A binder to this MmcQ/YjbR family DNA-binding protein from Bacteroidales faced a mixed chemical problem. The site combined aromatic rings that could be buried with charged side chains and loop backbone that needed polar partners. The binder was a nanobody, numbered sequentially along its chain, as was the target. All structures and binding effects were computed, not measured.

Target sequence: MNIEDVRYYALGLGDVTEDMFAENWLSFRVGGKWFLLVWLESPEPRVAVKLPPEVGLELRERYPGVQPAYHMNKSHWNDLYLERLGDGFIREQIARSYRLVSDSLPKRGNRENGKGRT

Starting nanobody: QVQLQESGGGLVQAGGSLRLSCAASGYTISNSVVGWYRQAPGKEREFVAAIFVGGSTNYADSVKGRFTISRDNAKNTVYLQMNSLKPEDTAVYYCAAVDPVYTGDEYWGQGTQVTVSS

The two are predicted to dock like this:
Amino acid sequence: MNIEDVRYYALGLGDVTEDMFAENWLSFRVGGKWFLLVWLESPEPRVAVKLPPEVGLELRERYPGVQPAYHMNKSHWNDLYLERLGDGFIREQIARSYRLVSDSLPKRGNRENGKGRT
Amino acid sequence: QVQLQESGGGLVQAGGSLRLSCAASGYTISNSVVGWYRQAPGKEREFVAAIFVGGSTNYADSVKGRFTISRDNAKNTVYLQMNSLKPEDTAVYYCAAVDPVYTGDEYWGQGTQVTVSS
């Protein structure tokens, strides 16, 4: 996956906004909160995602392409090196980050999603 | 209650220096990405500088080499050292923080006026 593929996938997850942050960072938010960050000047293509600390530790032990985030909190944020990892794995971790952040949101304005009536 | 409080603005002659402070209360700034933004009358707010959780920094081209962002975690404060000030630096300066770990929220200060006379 390249950065454009990552953008299209992230924007398709629902209620996602994209904005430039600090001039050279591309950020993706759900409910106004970051779940995916891209440093556009990175020498090697990578994206940062938020994961539960124990999940991040496990993935970093298994996959050399998963590293503690260089620019963010290292216990919760992880860099995914796009050229070292399979596309399905990258999509899976982005979706995990999206769900982690989305599940932390106040539930007032999103009744129609995730609510089943019989 | 989370607050960001800017201080250190004022009137200064061109070529002079000011140090802005952004003091946080109600949360720990060391887990935040903190930026300085500025807005001149009749203009859009523009990015000035940011400091990331790991200590890496970014600057707008217009201030690079003249401004330095720094963080003092013991004082829960971020600074903007502004040297070689120019009349075009005249603006209201805002600090903003994103806590991508605990609250996921974005916080803004009230702004501090910087006026550079020729």
């Amino acid at each position: 996956m390249n950065i454009e593929d990552v953008r299209y996938y992230a924007l398709g997850l629902g209620d996602v906004t994209e904005d430039m942050f600090a001039e050279n960072w591309l950020s993706f938010r759900v409910g106004g909160k970051w779940f995916l960050l891209v440093w556009l000047e990175s020498p090697e293509p990578r994206v940062a995602v938020k994961l539960p600390p124990e999940v991040g530790l496990e993935l970093r032990e298994r996959y050399p392409g998963v590293q503690p985030a260089y620019h963010m909190n290292k216990s919760h944020w992880n860099d995914l090196y796009l050229e070292r990892l399979g596309d399905g794995f990258i999509r899976e971790q982005i979706a995990r980050s999206y769900r982690l952040v989305s599940d932390s949101l106040p539930k007032r304005g999103n009744r129609e999603n995730g609510k089943g009536r019989t | 209650q989370v607050q960001l409080q800017e201080s250190g603005g004022g009137l200064v002659q061109a070529g002079g220096s000011l140090r802005l402070s952004c003091a946080a209360s109600g949360y720990t700034i060391s887990n935040s990405v903190v930026g300085w933004y500025r807005q001149a009358p009749g203009k859009e707010r523009e990015f000035v500088a940011a400091i990331f959780v790991g200590g890496s920094t970014n600057y707008a081209d217009s201030v690079k080499g003249r401004f330095t962002i720094s963080r003092d975690n013991a004082k829960n404060t971020v600074y903007l050292q502004m040297n070689s000030l120019k009349p075009e630096d005249t603006a209201v300066y805002y600090c903003a923080a994103v806590d991508p770990v605990y609250t996921g929220d974005e916080y803004w200060g009230q702004g501090t006026q910087v006026t550079v006379s020729s």

## Round 1: positions 50 and 52

The binder's CDR2 received two edits, Ala50 to Val and Phe52 to His. Ala50 had grazed the target's Ala22, while Phe52 lay against its Phe21, Trp25 and His71. The pair was predicted to be strongly deleterious, and no reliable complex emerged. A polar ring may have suited this aromatic patch poorly, though valine could share the blame.

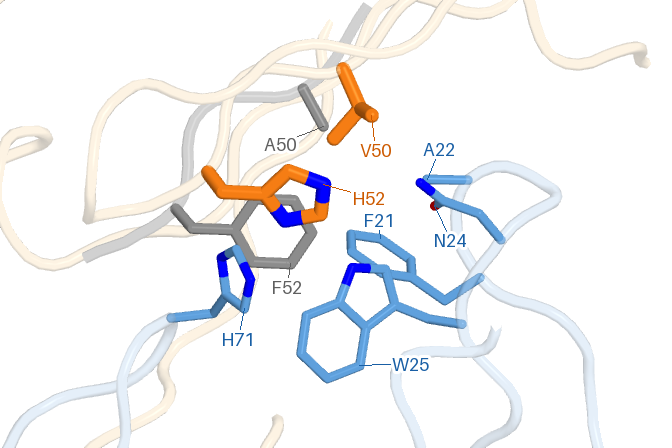
Phe52 to His and Ala50 to Val near target Phe21, Trp25 and His71, with old side chains gray, new ones orange and target residues blue. Here and below, any dashes link polar atoms that lie close in one sampled model; the description keeps to bonds found in a majority of the models.

## Round 2: position 101

Val101 to Leu lengthened a CDR3 residue that touched target Asn73 and His76 and hydrogen-bonded through its backbone to Lys50. The edit was predicted to be deleterious. Its pose was uncertain, so crowding was only a possible explanation.

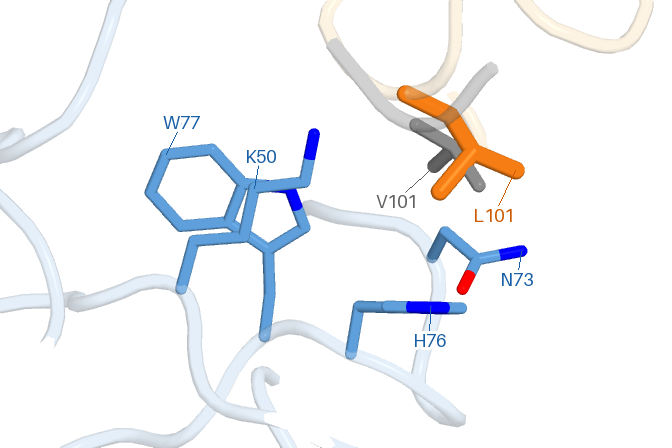
Val101 to Leu beside target Lys50, Asn73 and His76.

## Round 3: positions 52, 56 and 100

This round combined Phe52 to Leu, Ser56 to Thr and Pro100 to Ile. Besides Phe52's aromatic contacts, it involved Ser56's hydrogen bond to target His71, and Pro100's packing against Trp34, Met72 and Trp77 and backbone bond to Lys50. The prediction was strongly deleterious, with no dependable pose to separate the edits.

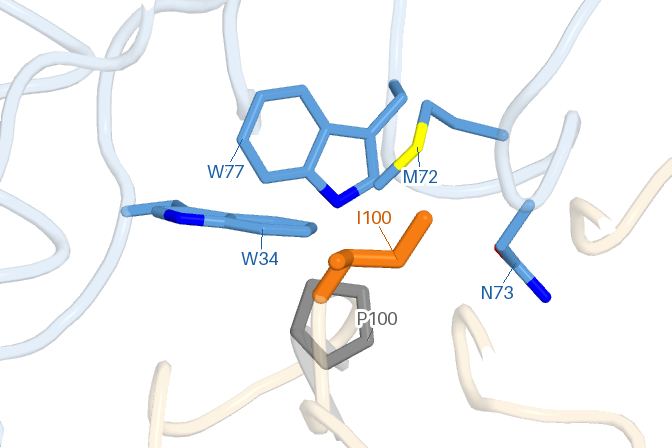
Pro100 to Ile, overlaid on the earlier pose near target Trp34, Met72 and Trp77.

## Round 4: position 103

In CDR3, Thr103 to Asp altered a residue whose backbone bonded to target Lys33. The effect was predicted to be strongly deleterious in this background. No credible complex formed, leaving the cause unexplained.

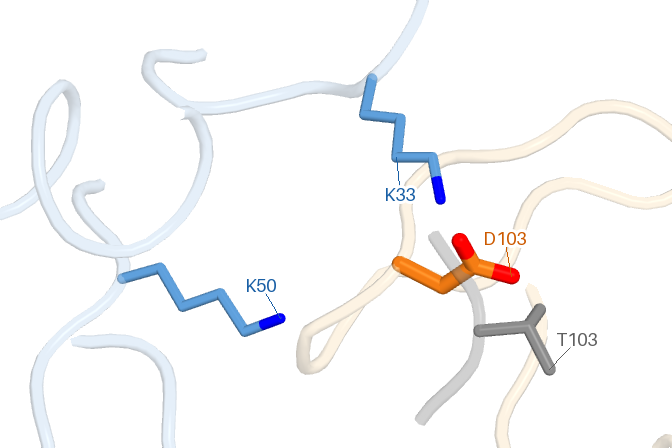
Thr103 to Asp, overlaid on the earlier pose near target Lys33 and Lys50.

## Round 5: position 105

Asp105 to Thr replaced the CDR3 residue that formed a salt bridge with target Lys33. It was predicted to be highly deleterious. The model settled on no pose, plausibly because neutral threonine could not balance the lysine's charge.

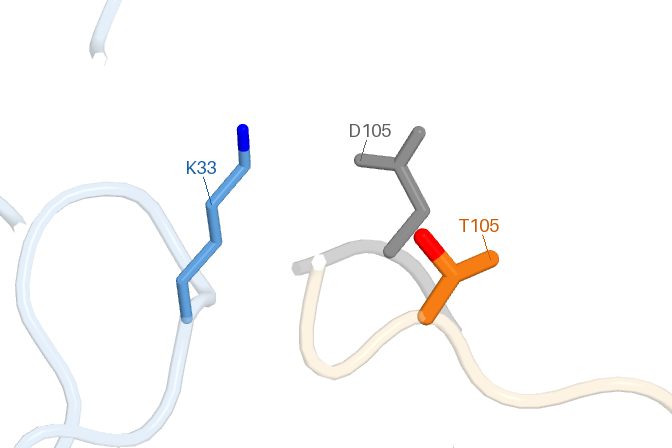
Asp105 to Thr beside target Lys33.

## Round 6: position 52

Phe52 to Tyr added a hydroxyl to the ring among target Phe21, Trp25 and His71. This was predicted to be strongly deleterious, and the docking became unreliable. The patch may have offered the hydroxyl neither room nor a partner.

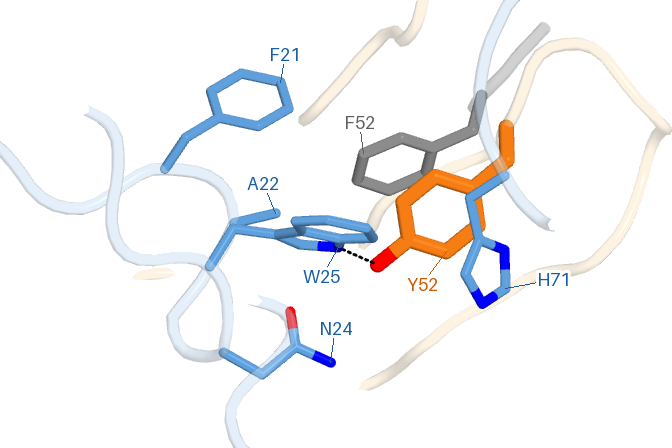
Phe52 to Tyr among target Phe21, Trp25 and His71.

## Round 7: positions 31, 58 and 98

The edits were Asn31 to Asp in CDR1, Asn58 to Ser in CDR2 and Val98 to Pro in CDR3. Asn31 had no stable contact, Asn58 bonded to target Asn24 and the Ala22 backbone, and Val98 touched Trp34. The set was predicted to be neutral and was not kept.

In a shifted pose, Asp31's backbone bonded to Asn73, Ser58 kept only the Ala22 bond, and Pro98 added Phe21. Binder Asp99 paired with Lys50, but Ser56 and Pro100 lost their hydrogen bonds. Gains and losses apparently cancelled.

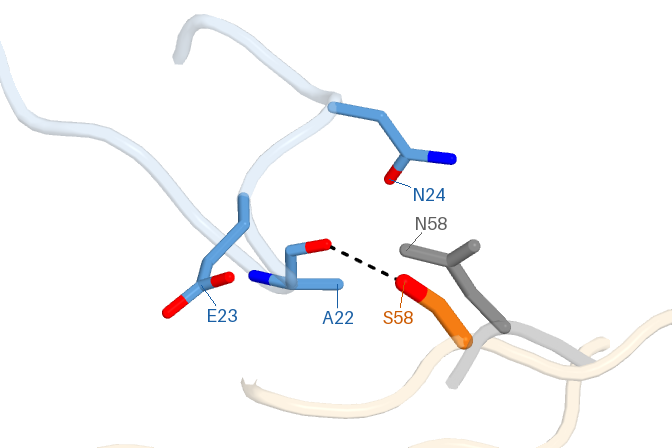
Asn58 to Ser near target Ala22, Glu23 and Asn24.

## Round 8: positions 52, 104 and 106

Phe52 to Met accompanied two CDR3 edits, Gly104 to Trp and Glu106 to Trp. Phe52 occupied the aromatic patch, Gly104 skimmed target Gly32 and Lys33, and Glu106 formed a salt bridge with Arg29. Together they were predicted to be severely deleterious, yielding no trustworthy pose. The lost ring, lost charge or added bulk could each have contributed.

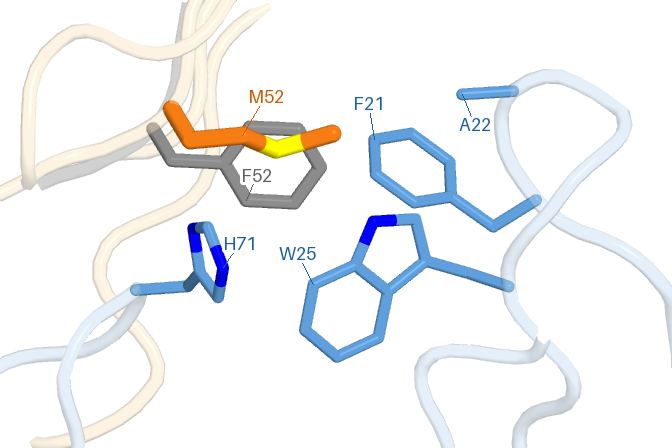
Phe52 to Met among target Phe21, Trp25 and His71.

## Round 9: positions 100, 103 and 106

Pro100 to Arg, Thr103 to Val and Glu106 to Asp changed CDR3 residues facing target Trp34, Lys33 and Arg29, respectively. A strongly deleterious effect was predicted, without a convincing complex. Arginine may have fitted poorly, or the shorter acid may have missed Arg29.

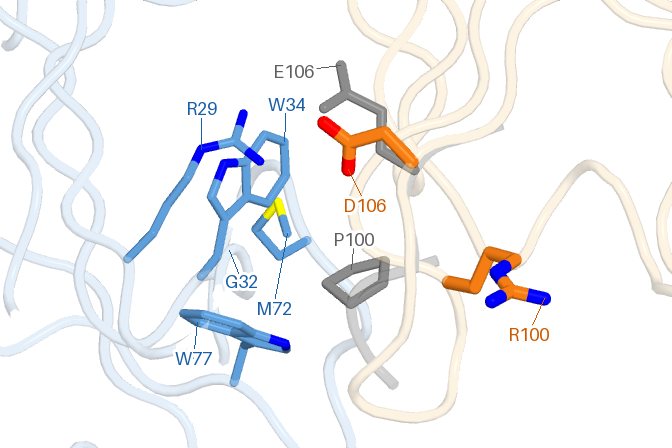
Pro100 to Arg and Glu106 to Asp, overlaid on the earlier pose near target Trp34, Trp77 and Arg29.

## Round 10: position 56

Ser56 to Tyr replaced a small hydrogen-bonding partner of target His71. The edit was predicted to be neutral and was set aside. Tyrosine bonded to Asn24 and rested against Trp39 and His71, perhaps just compensating for the lost serine bond.

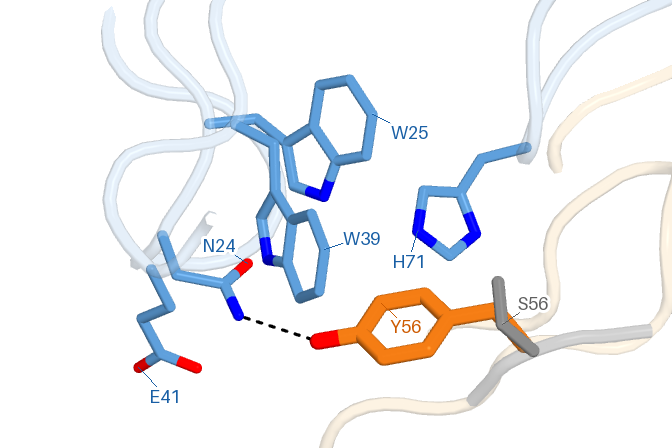
Ser56 to Tyr near target Asn24, Trp39 and His71.

## Round 11: positions 31 and 52

Asn31 to Gly changed a residue without a lasting contact, and Phe52 to Val shrank the one in the aromatic patch. The pair was predicted to be strongly deleterious and gave no reliable pose. Valine was probably too small, although its effect was not isolated.

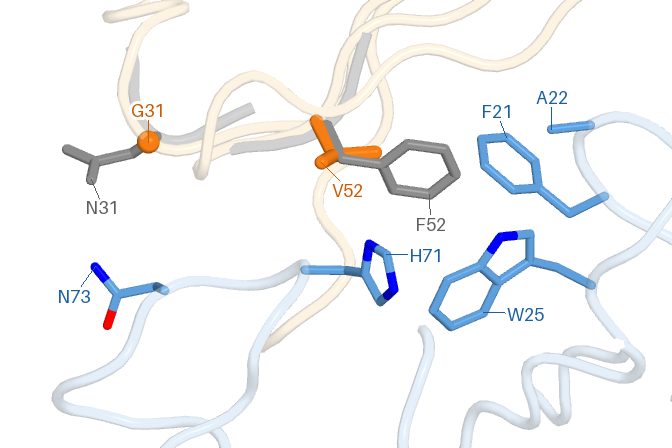
Phe52 to Val and Asn31 to Gly, overlaid on the earlier pose near target Phe21, Trp25 and Asn73.

## Round 12: position 100

Pro100 to Thr replaced the residue lying against target Trp34, Met72 and Trp77. It was predicted to be strongly beneficial, and this variant displaced the starting design as the current lead. Thr100 still touched Met72, and its backbone now bonded to Trp77 instead of Lys50. Proline lacks an amide hydrogen and restricts the backbone, so replacing it may have allowed a bond worth more than the lost packing.

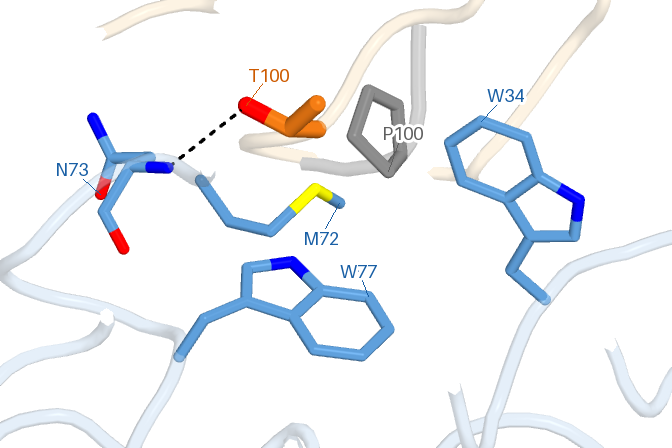
Pro100 to Thr near target Trp34, Met72 and Trp77.

## Round 13: positions 54, 56 and 103

Gly54 to Asp, Ser56 to Tyr and Thr103 to Asp came next. In the current lead, CDR2's Gly54 brushed target Tyr70 and His71, Ser56 bonded to His71, and Thr103 only grazed Lys33. The combination was predicted to be beneficial, and all three were carried forward.

Asp54 bonded to His71, Tyr56 packed against Trp25 and His71, and Asp103's backbone bonded to Lys33. The binder's framework Tyr37 gained a bond to the Phe21 backbone, while Asn58 switched from the Ala22 backbone to that of Glu23. Alone in the starting design, Tyr56 had been neutral and Asp103 strongly deleterious, so context evidently mattered.

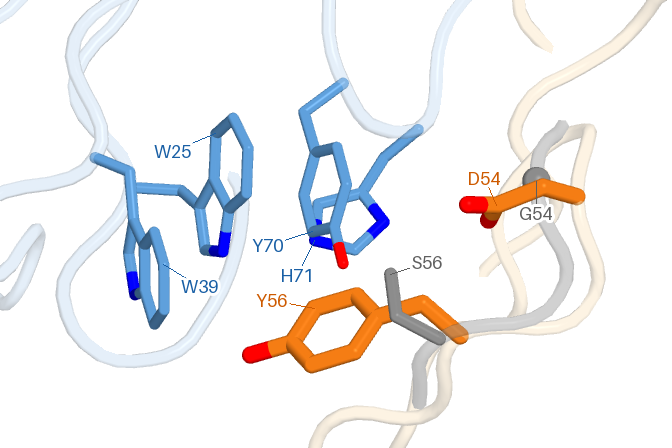
Ser56 to Tyr and Gly54 to Asp near target Trp25, Tyr70 and His71.

## Round 14: position 52

Phe52 to Leu, now alone, replaced the ring contacting target Phe21, Trp25 and His71. The prediction was markedly deleterious. Leucine retained Trp25 and His71 but lost Phe21, and the Tyr37 bond and Tyr56's contact with Trp25 disappeared. Hydrophobicity apparently could not substitute for the ring's shape.

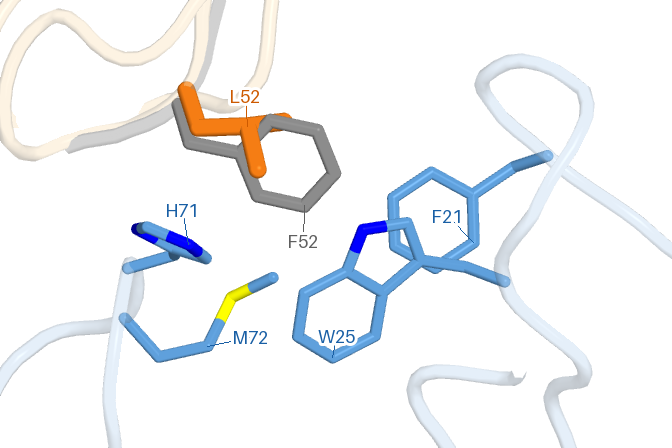
Phe52 to Leu among target Phe21, Trp25 and His71.

## Round 15: positions 54, 56 and 58

Asp54 to Gly, Tyr56 to Arg and Asn58 to Ser changed residues that contacted target His71, Trp25 and Glu23, respectively. They were predicted to be strongly deleterious. Gly54 made no lasting contact, Arg56 lay against Tyr70 and His71 without reaching Trp25, and Ser58 only brushed Ala22 and Asn24. CDR2 had probably surrendered too many contacts together.

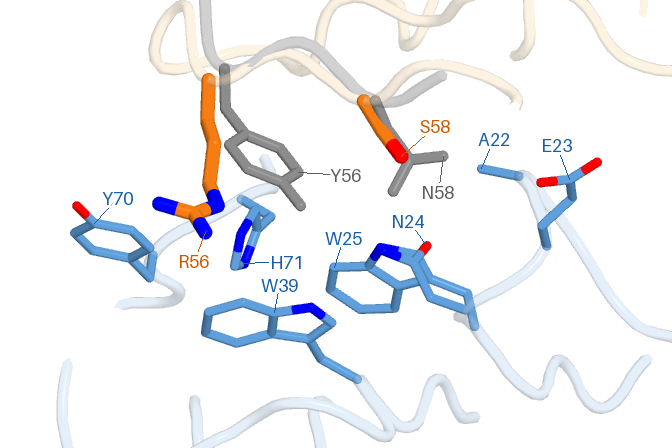
Tyr56 to Arg and Asn58 to Ser near target Glu23, Trp25, Tyr70 and His71.

## Round 16: positions 54 and 56

Asp54 to Lys and Tyr56 to His altered two partners of target His71, the latter also touching Trp25. A heavily deleterious effect was predicted, with no secure pose. Charge reversal or the smaller ring could have been responsible.

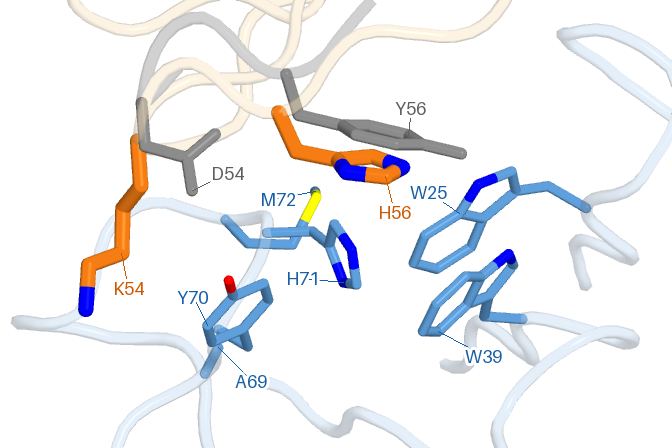
Asp54 to Lys and Tyr56 to His near target Trp25, Tyr70 and His71.

## Round 17: positions 54 and 103

Asp54 to Asn and Asp103 to Glu changed a partner of target His71 and a backbone partner of Lys33. The pair was predicted to be beneficial and entered the current lead. Asn54 bonded to the Tyr70 backbone and packed against Tyr70 and His71, while Glu103 kept the Lys33 bond. An amide can donate hydrogen bonds where a carboxylate cannot, which may have helped, but neither edit was tested alone.

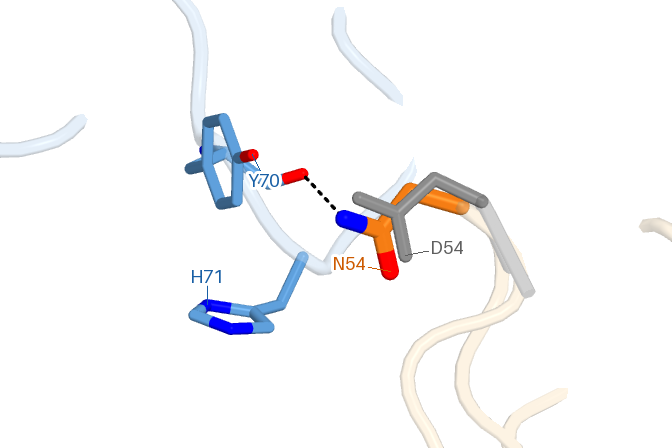
Asp54 to Asn beside target Tyr70 and His71.

## Round 18: position 58

Asn58 to Met replaced the residue bonded to the target's Glu23 backbone. It was predicted to be strongly deleterious. Methionine touched Ala22, Asn24 and Trp25, but the Glu23 bond, the Tyr37 bond and Tyr56's contact with Trp25 were lost. Nonpolar packing seemingly could not replace them.

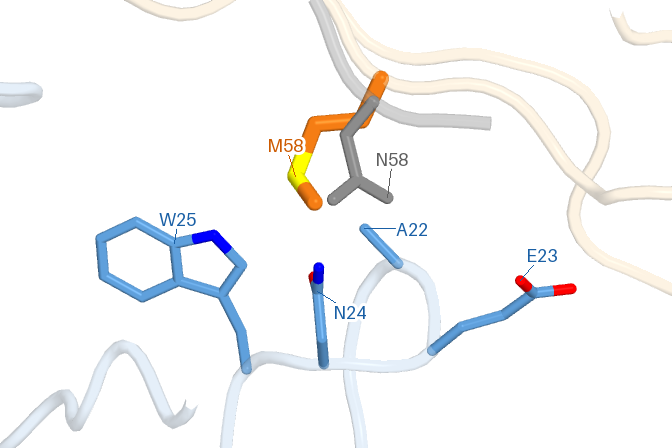
Asn58 to Met near target Ala22, Glu23, Asn24 and Trp25.

## What the predictions favored

The best design came from round 17, differing from the start by Asn54, Tyr56, Thr100 and Glu103. It was predicted to bind far better, with a confidently modelled interface.

Final nanobody: QVQLQESGGGLVQAGGSLRLSCAASGYTISNSVVGWYRQAPGKEREFVAAIFVNGYTNYADSVKGRFTISRDNAKNTVYLQMNSLKPEDTAVYYCAAVDTVYEGDEYWGQGTQVTVSS

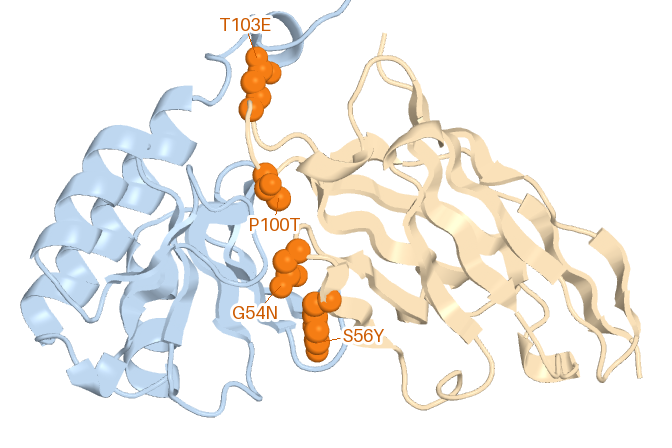
The final complex, with the target pale blue, the binder pale orange and side chains that differ from the start as orange spheres.

In CDR2, the predictions favored phenylalanine at 52 against target Phe21, Trp25 and His71, with Tyr56 alongside and amides at 54 and 58 bonding to target backbone. In CDR3 they favored threonine at 100, the clearest single gain, valine at 101, and acids at 105 and 106 facing Lys33 and Arg29, although 106 was never varied alone. Position 103 bonded through its backbone, and an acid there depended on context.

The edits to avoid were replacing Phe52, even with tyrosine or leucine, lengthening Val101, neutralizing Asp105 and trading Asn58's hydrogen bond for nonpolar bulk.